A tryptophan stands out on this mostly helical site, with two phenylalanines and a leucine for company and charged residues around the edge. It belongs to the putative catalytic core domain of a MazG NTP pyrophosphohydrolase from Oscillatoriales, and the binder is a nanobody. Every structure and outcome here is a computed prediction, untested at the bench.

The target: MDFREYQHDATHQEIATIKFYKLCAIGLEQEARDINAQAKKLQSLEDIYLNKFKQHLADCLWFLTNIAHAVDLDLDSIVAENLSIRGQEEAIRIPEFESSTLGLDNQPVQES

The starting nanobody, numbered sequentially along the chain: EVQLVESGGGLVQAGGSLRLSCVASGIVSRNQMFAWYRQPPGNERDWVATIVTGYADYADSVKGRFTVSRDNAKNTLYLQMNSLEPEDTATYYCWDVPNGIWGQGTLVTVSS

Here is the predicted structure of the unmutated complex.
Amino acid sequence: MDFREYQHDATHQEIATIKFYKLCAIGLEQEARDINAQAKKLQSLEDIYLNKFKQHLADCLWFLTNIAHAVDLDLDSIVAENLSIRGQEEAIRIPEFESSTLGLDNQPVQES
Amino acid sequence: EVQLVESGGGLVQAGGSLRLSCVASGIVSRNQMFAWYRQPPGNERDWVATIVTGYADYADSVKGRFTVSRDNAKNTLYLQMNSLEPEDTATYYCWDVPNGIWGQGTLVTVSS
Repeated sequence: MDFREYQHDATHQEIATIKFYKLCAIGLEQEARDINAQAKKLQSLEDIYLNKFKQHLADCLWFLTNIAHAVDLDLDSIVAENLSIRGQEEAIRIPEFESSTLGLDNQPVQES
Repeated sequence: EVQLVESGGGLVQAGGSLRLSCVASGIVSRNQMFAWYRQPPGNERDWVATIVTGYADYADSVKGRFTVSRDNAKNTLYLQMNSLEPEDTATYYCWDVPNGIWGQGTLVTVSS
């Protein structure tokens, strides 16, 4: 299954209204907050809550897909564009040691 | 394998109140989007309300009279119906929006 197929299956639209868009945006925000709250409690990735985290990620994708669909955007195009930009940046060769020799310092005083 | 069971329907006089429940069984996300629909006798299902997280929206015909809420600990949705009118007579259904699953319905009859 690819993102185009997922978007088709996840968006049974009779309902692409501004109200539906806003409800999906609220849902996405709350899922992100729940993911962060769970992340703060994790001590190990071997945690038995893995199925619950997977469900939160799936819900994020569902809300995000319905938001994109409501404004006539394809997930496939969004992902492809994002990867294209990253591919261009990764074409720049930066050796690990040479990165430290570019004279880039940490910024001035920051509270720790 | 999510199942939805509505209850709380019955006969009530106009001006009265009723509280419907929808109990979800199976794996249900705490941020799951749910809706209430109703089907008047001999008519199609009409949207009543949608809830995600703690935010809800309502059809104009029920605003100010109906309130939807959710108890995540009990996996239960509620529809509090006040100031009932004969036009509110219908079978009421809860709907799990992402999973595309309806409950069996509960009949509400409002007598004049």

That tryptophan is target W62, and the nanobody's CDR3 leans on it with V97 and P98. From CDR1, M33 covers the target's F20, L23 and C24, while S29, R30 and N31 meet its acidic E31, D34 and D59. CDR2 lies across target L23 and I26, and its D57 pairs with target K19. Each candidate is built on the incumbent, the best design so far, and judged against it.

As for R30H with P98R, the binder ends up with about the same predicted binding. In CDR3, R98 keeps the contact with target W62 and adds a salt bridge to D59. But CDR1 loses both R30's salt bridge to target D34 and S29's hydrogen bond to E31. Gains and losses may cancel, and the incumbent stays.

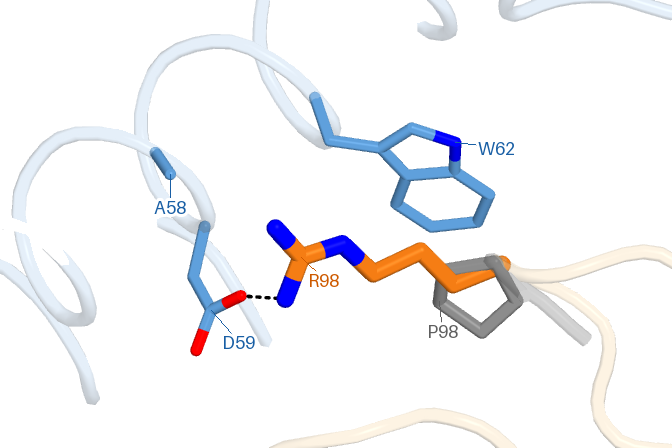
P98R beside target A58, D59 and W62, with the old side chain gray, the new one orange and target residues blue. Only one of the repeated predictions is pictured each time, with dashes for its possible hydrogen bonds; only those that persist from model to model count as bonds in the text.

The next candidate carries S29H and P98H, and predicted binding is enhanced. H29 gives up serine's hydrogen bond to target E31, but keeps the one to D59 and now rests against that residue too. H98 extends proline's contact with target W62 to F63, plausibly because a flat ring suits aromatic neighbors. Framework W47 also reaches target K19, while V52 leaves I26. Both mutations enter the incumbent.

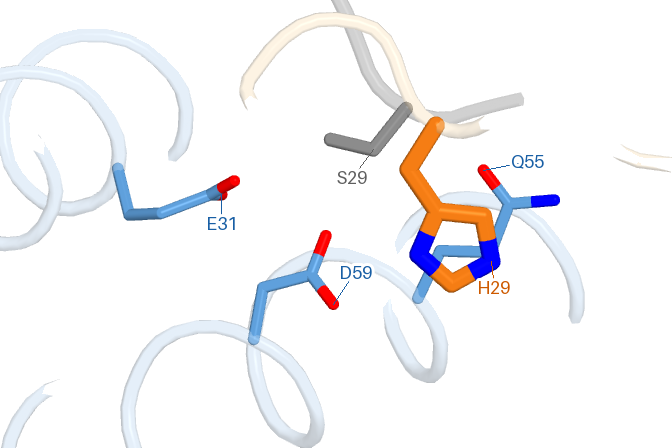
S29H with target E31, Q55 and D59.

Here's my read on I27Q, N31S, H98S and G100R: probably a large loss in predicted affinity. No reliable pose emerges. Binder I27 and G100 only grazed the target, but N31 hydrogen-bonded to its E31 and D34, and H98 lay against W62 and F63. Serine may be too short for either job.

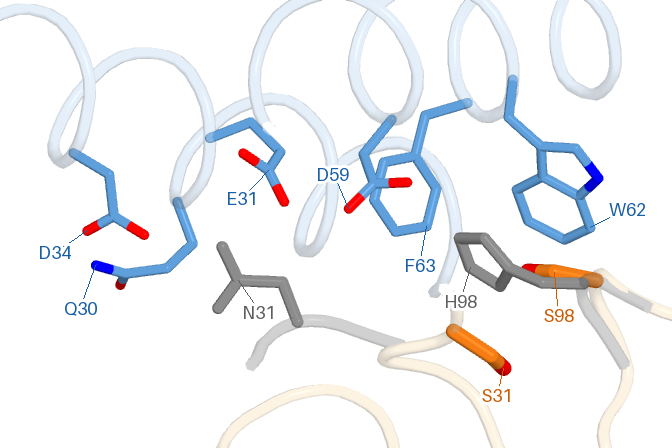
N31S and H98S laid onto the earlier pose, with target Q30, E31, D34, D59, W62 and F63.

With V52Y and V97S, the binder is expected to bind far worse. Both valines sat on hydrophobic surface, V52 on target L23 and F63, V97 on F20 and W62. Tyrosine may crowd the first spot and serine leave the second bare, though the new pose is too uncertain to tell.

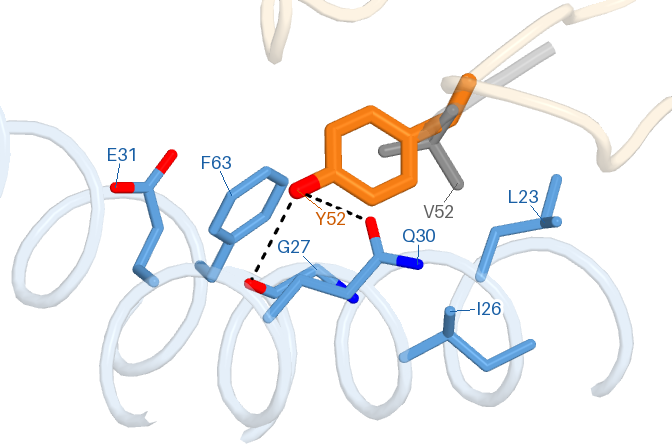
V52Y among target L23, I26, G27, Q30, E31 and F63.

Mutate T50R, Y55R, Y58T and G100R together, and modelled binding is sharply diminished, with no convincing placement. In CDR2, T50 and Y55 touched target L23 and I26, while Y58 only brushed K19. Putting arginines against that greasy stretch, near a target lysine, could be the trouble.

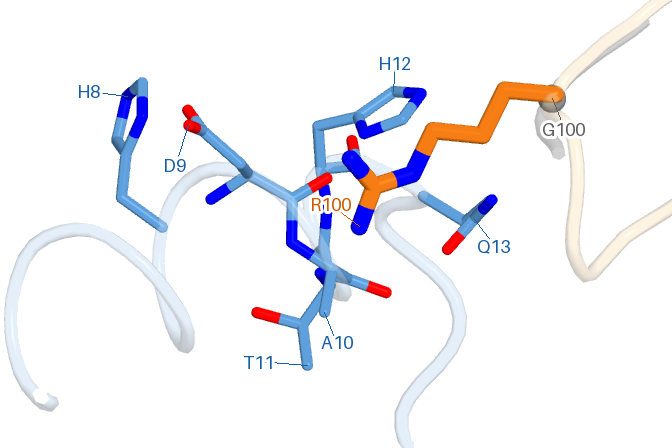
G100R laid onto the earlier pose, beside target H8 through Q13.

My read on I27Q, H29L, N31Q and V97I is a likely drop in predicted affinity. None of the three new CDR1 residues holds a steady contact, so the hydrogen bonds to target E31, D34 and D59 vanish, along with R30's salt bridge. I97 keeps target F20 but loses W62, and H98 slips off F63. Even conservative swaps can accompany a broad loss of contacts.

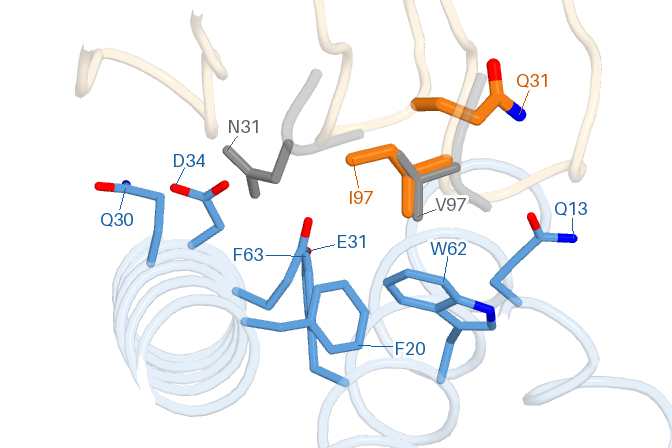
V97I and N31Q with target Q13, F20, Q30, E31, D34, W62 and F63.

As for H29G with V97K, the binder comes out ahead in predicted binding. K97 trades valine's contact with target F20 for a salt bridge to E14 in a loop, stays against W62 and adds a backbone hydrogen bond to it. Lysine seems well suited here, with a hydrocarbon stem for the ring and a charged tip for the acid.

G29 hardly meets the target, but binder Q32 now hydrogen-bonds to D59, perhaps using the room histidine left. M33 also reaches target W62, while W47 leaves K19. The pair carries forward and shares the credit.

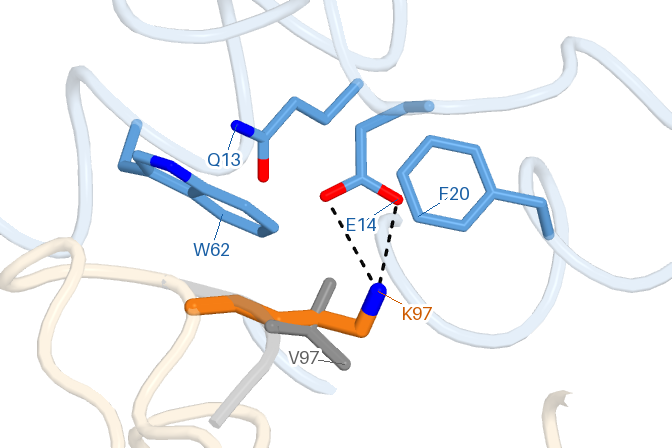
V97K with target Q13, E14, F20 and W62.

Next come Q32K, D57Y, W95Y and H98W, and computed binding is greatly diminished. No pose is trustworthy. In the incumbent, Q32 and H98 both hydrogen-bond to target D59, D57 pairs with K19, and W95 rests on Q13. With all four disturbed, the blame can't be assigned.

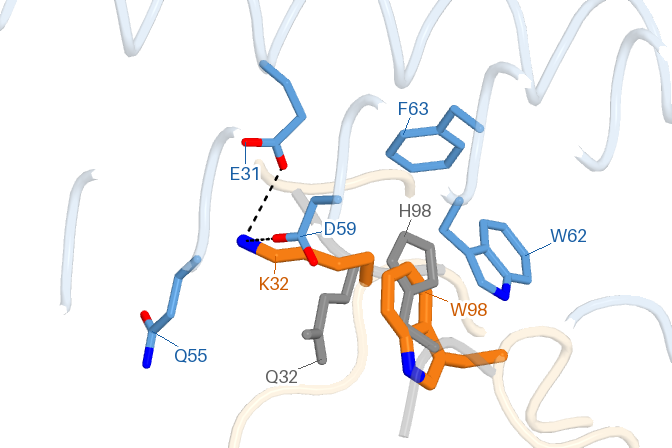
H98W and Q32K with target E31, Q55, D59, W62 and F63.

For Q32K with Y55I, my read is a steep fall in predicted affinity. Lysine near target D59 and isoleucine against target I26 both sound reasonable, yet the complex finds no dependable arrangement. Glutamine's hydrogen bond may need its particular geometry, or binder position 55 may need more reach than isoleucine offers.

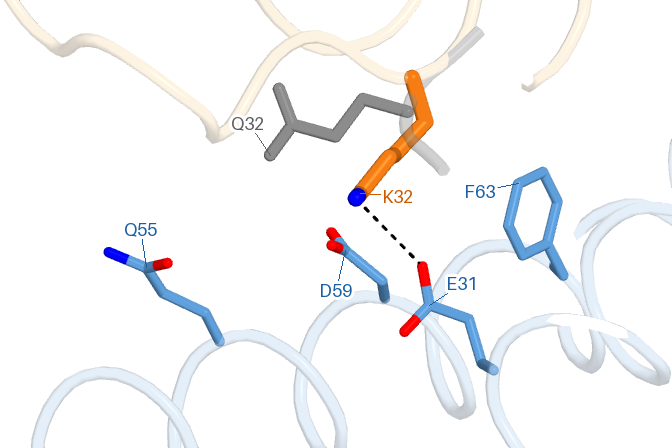
Q32K near target E31, Q55, D59 and F63.

With I27V, T50N, T53V and Y55H, the binder is predicted to bind better. Swapping threonine's hydroxyl for a methyl lets V53 touch target I26 as well as Q30, a sensible match for a hydrophobic neighbor. H55 keeps tyrosine's contact with I26, V27 and N50 stay marginal, and M33 loses a contact with target F63. V53 is the most visible gain, though it isn't tested alone. All four join the incumbent.

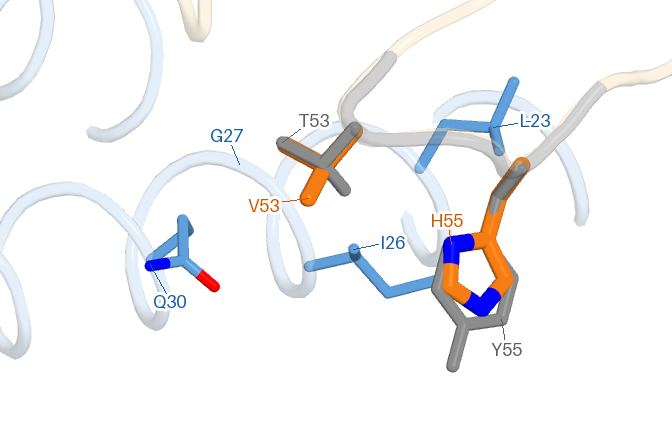
T53V and Y55H with target L23, I26, G27 and Q30.

The candidate with Q32H, M33R, W95Y and H98I has its predicted binding heavily reduced and no credible pose. M33 nestled among target F20, L23, C24 and W62, an unwelcoming place for a charge. Isoleucine also cannot supply H98's hydrogen bond to target D59, and Q32's is put at risk too.

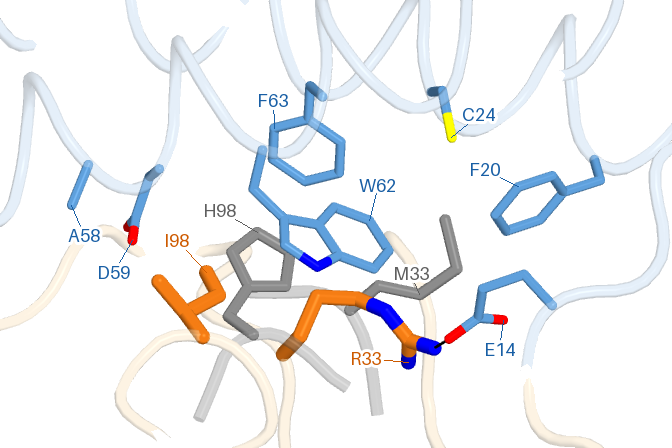
M33R and H98I with target E14, F20, C24, A58, D59, W62 and F63.

Here's my read on G29F, R30L, M33N and A56L: probably much weaker binding, going by the prediction. The placement is again uncertain. Binder G29, R30 and A56 had only glancing contacts, which leaves polar asparagine in M33's hydrophobic seat as a natural suspect. Phenylalanine could also crowd the space near target Q55 and D59.

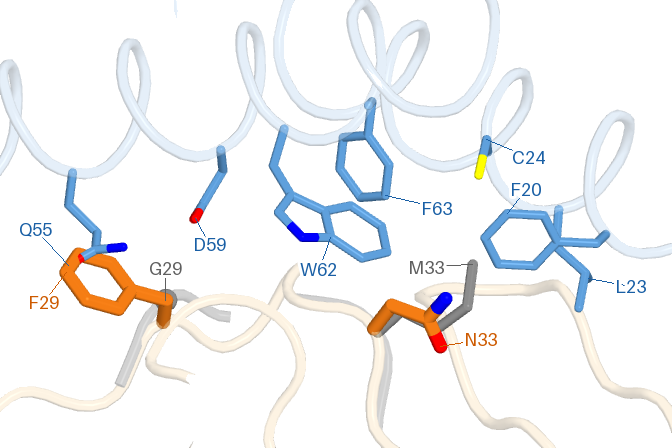
M33N and G29F laid onto the earlier pose, with target F20, L23, C24, Q55, D59, W62 and F63.

As for M33L with K97M, the binder ends up far worse in modelled binding. L33 touches target W62 and F63 but abandons F20, L23 and C24. M97 moves onto F20 and L23, giving up the salt bridge to target E14 and the backbone hydrogen bond to W62. Both new residues find greasy partners, so hydrophobic contact alone is apparently not enough.

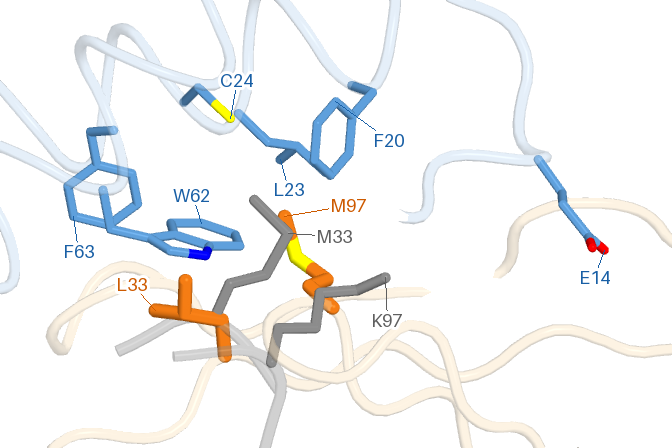
M33L and K97M with target E14, F20, L23, C24, W62 and F63.

Mutate M33R and D57W, and expected binding is severely diminished, with no well-defined pose. Arginine again brings charge to the target's hydrophobic patch, while tryptophan removes the acid that paired with target K19. Either could be costly.

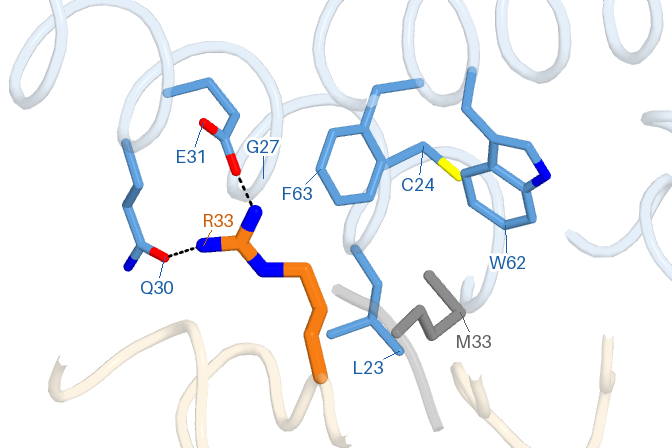
M33R among target L23, C24, G27, Q30, E31, W62 and F63.

My read on G29S with H55E is a probable loss in predicted affinity. S29 gains a hydrogen bond to target D59, and E55 still touches I26, so the contacts don't explain the drop. A carboxylate against isoleucine may be unfavorable, or the loop may prefer glycine's flexibility.

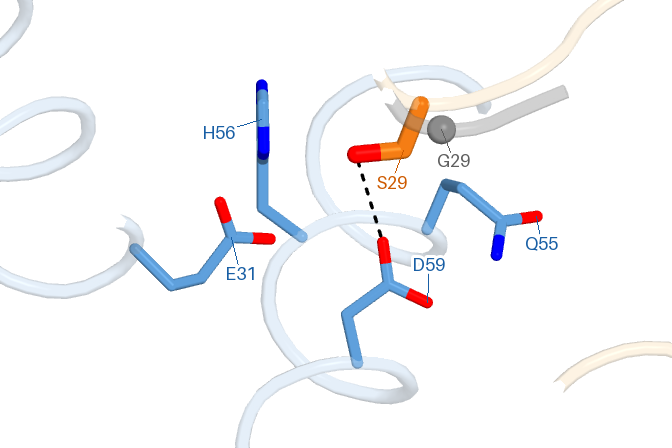
G29S with target E31, Q55, H56 and D59.

With R30Y, N31V, V53G and K97Y, the binder is predicted to bind much worse. The pose shifts, bringing Y30 to target Q55 and V31 to F63, with a backbone hydrogen bond to D59. N31's bonds to target E31 and D34 disappear, as do Q32's to D59 and D57's contact with K19. G53 loses target I26, which V52 picks up, and Y97 rests on F20 without lysine's salt bridge. The new contacts seem a poor exchange for that polar network.

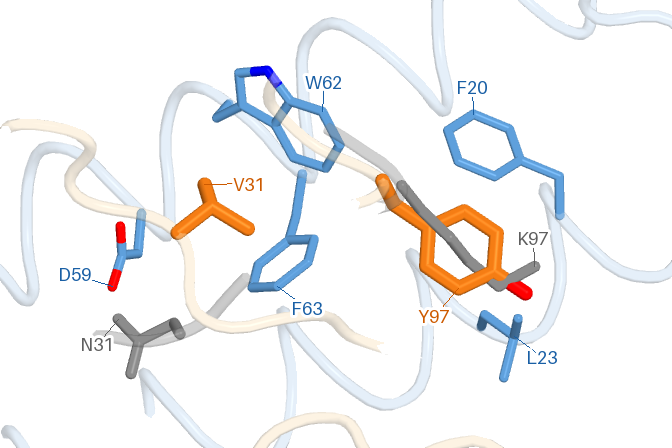
N31V and K97Y with target F20, L23, D59, W62 and F63, the old binder laid onto the new pose.

The best design overall is the incumbent carrying I27V, S29G, T50N, T53V, Y55H, V97K and P98H. It has a confidently modelled interface and is predicted to bind far better than the start.

Its sequence: EVQLVESGGGLVQAGGSLRLSCVASGVVGRNQMFAWYRQPPGNERDWVANIVVGHADYADSVKGRFTVSRDNAKNTLYLQMNSLEPEDTATYYCWDKHNGIWGQGTLVTVSS

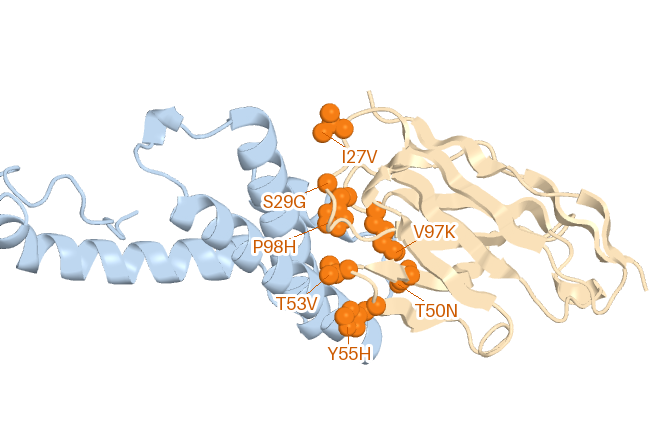
The whole final complex, target pale blue and binder pale orange, with side chains that differ from the start as orange spheres.

What does this target want? Mutations always came in groups, so single-position lessons are inferences. The predictions favor a closely fitted hydrophobic center: binder M33 on target F20, L23, C24 and W62, V52 on L23 and F63, and V53 and H55 beside I26.

Around it, they favor well-placed polar partners. Binder N31 hydrogen-bonds to target E31 and D34, Q32 to D59, and D57 pairs with K19. At target W62, the favored residues do two jobs, with K97 also reaching E14 and H98 also bonding to D59. Binder W95 rests on target Q13, and glycine serves well at binder position 29.

The predictions discourage replacing M33, even with leucine, adding bulk at binder position 52 or charge at 55, and giving up the polar side chains of N31, Q32, D57 or K97 for extra hydrophobic surface.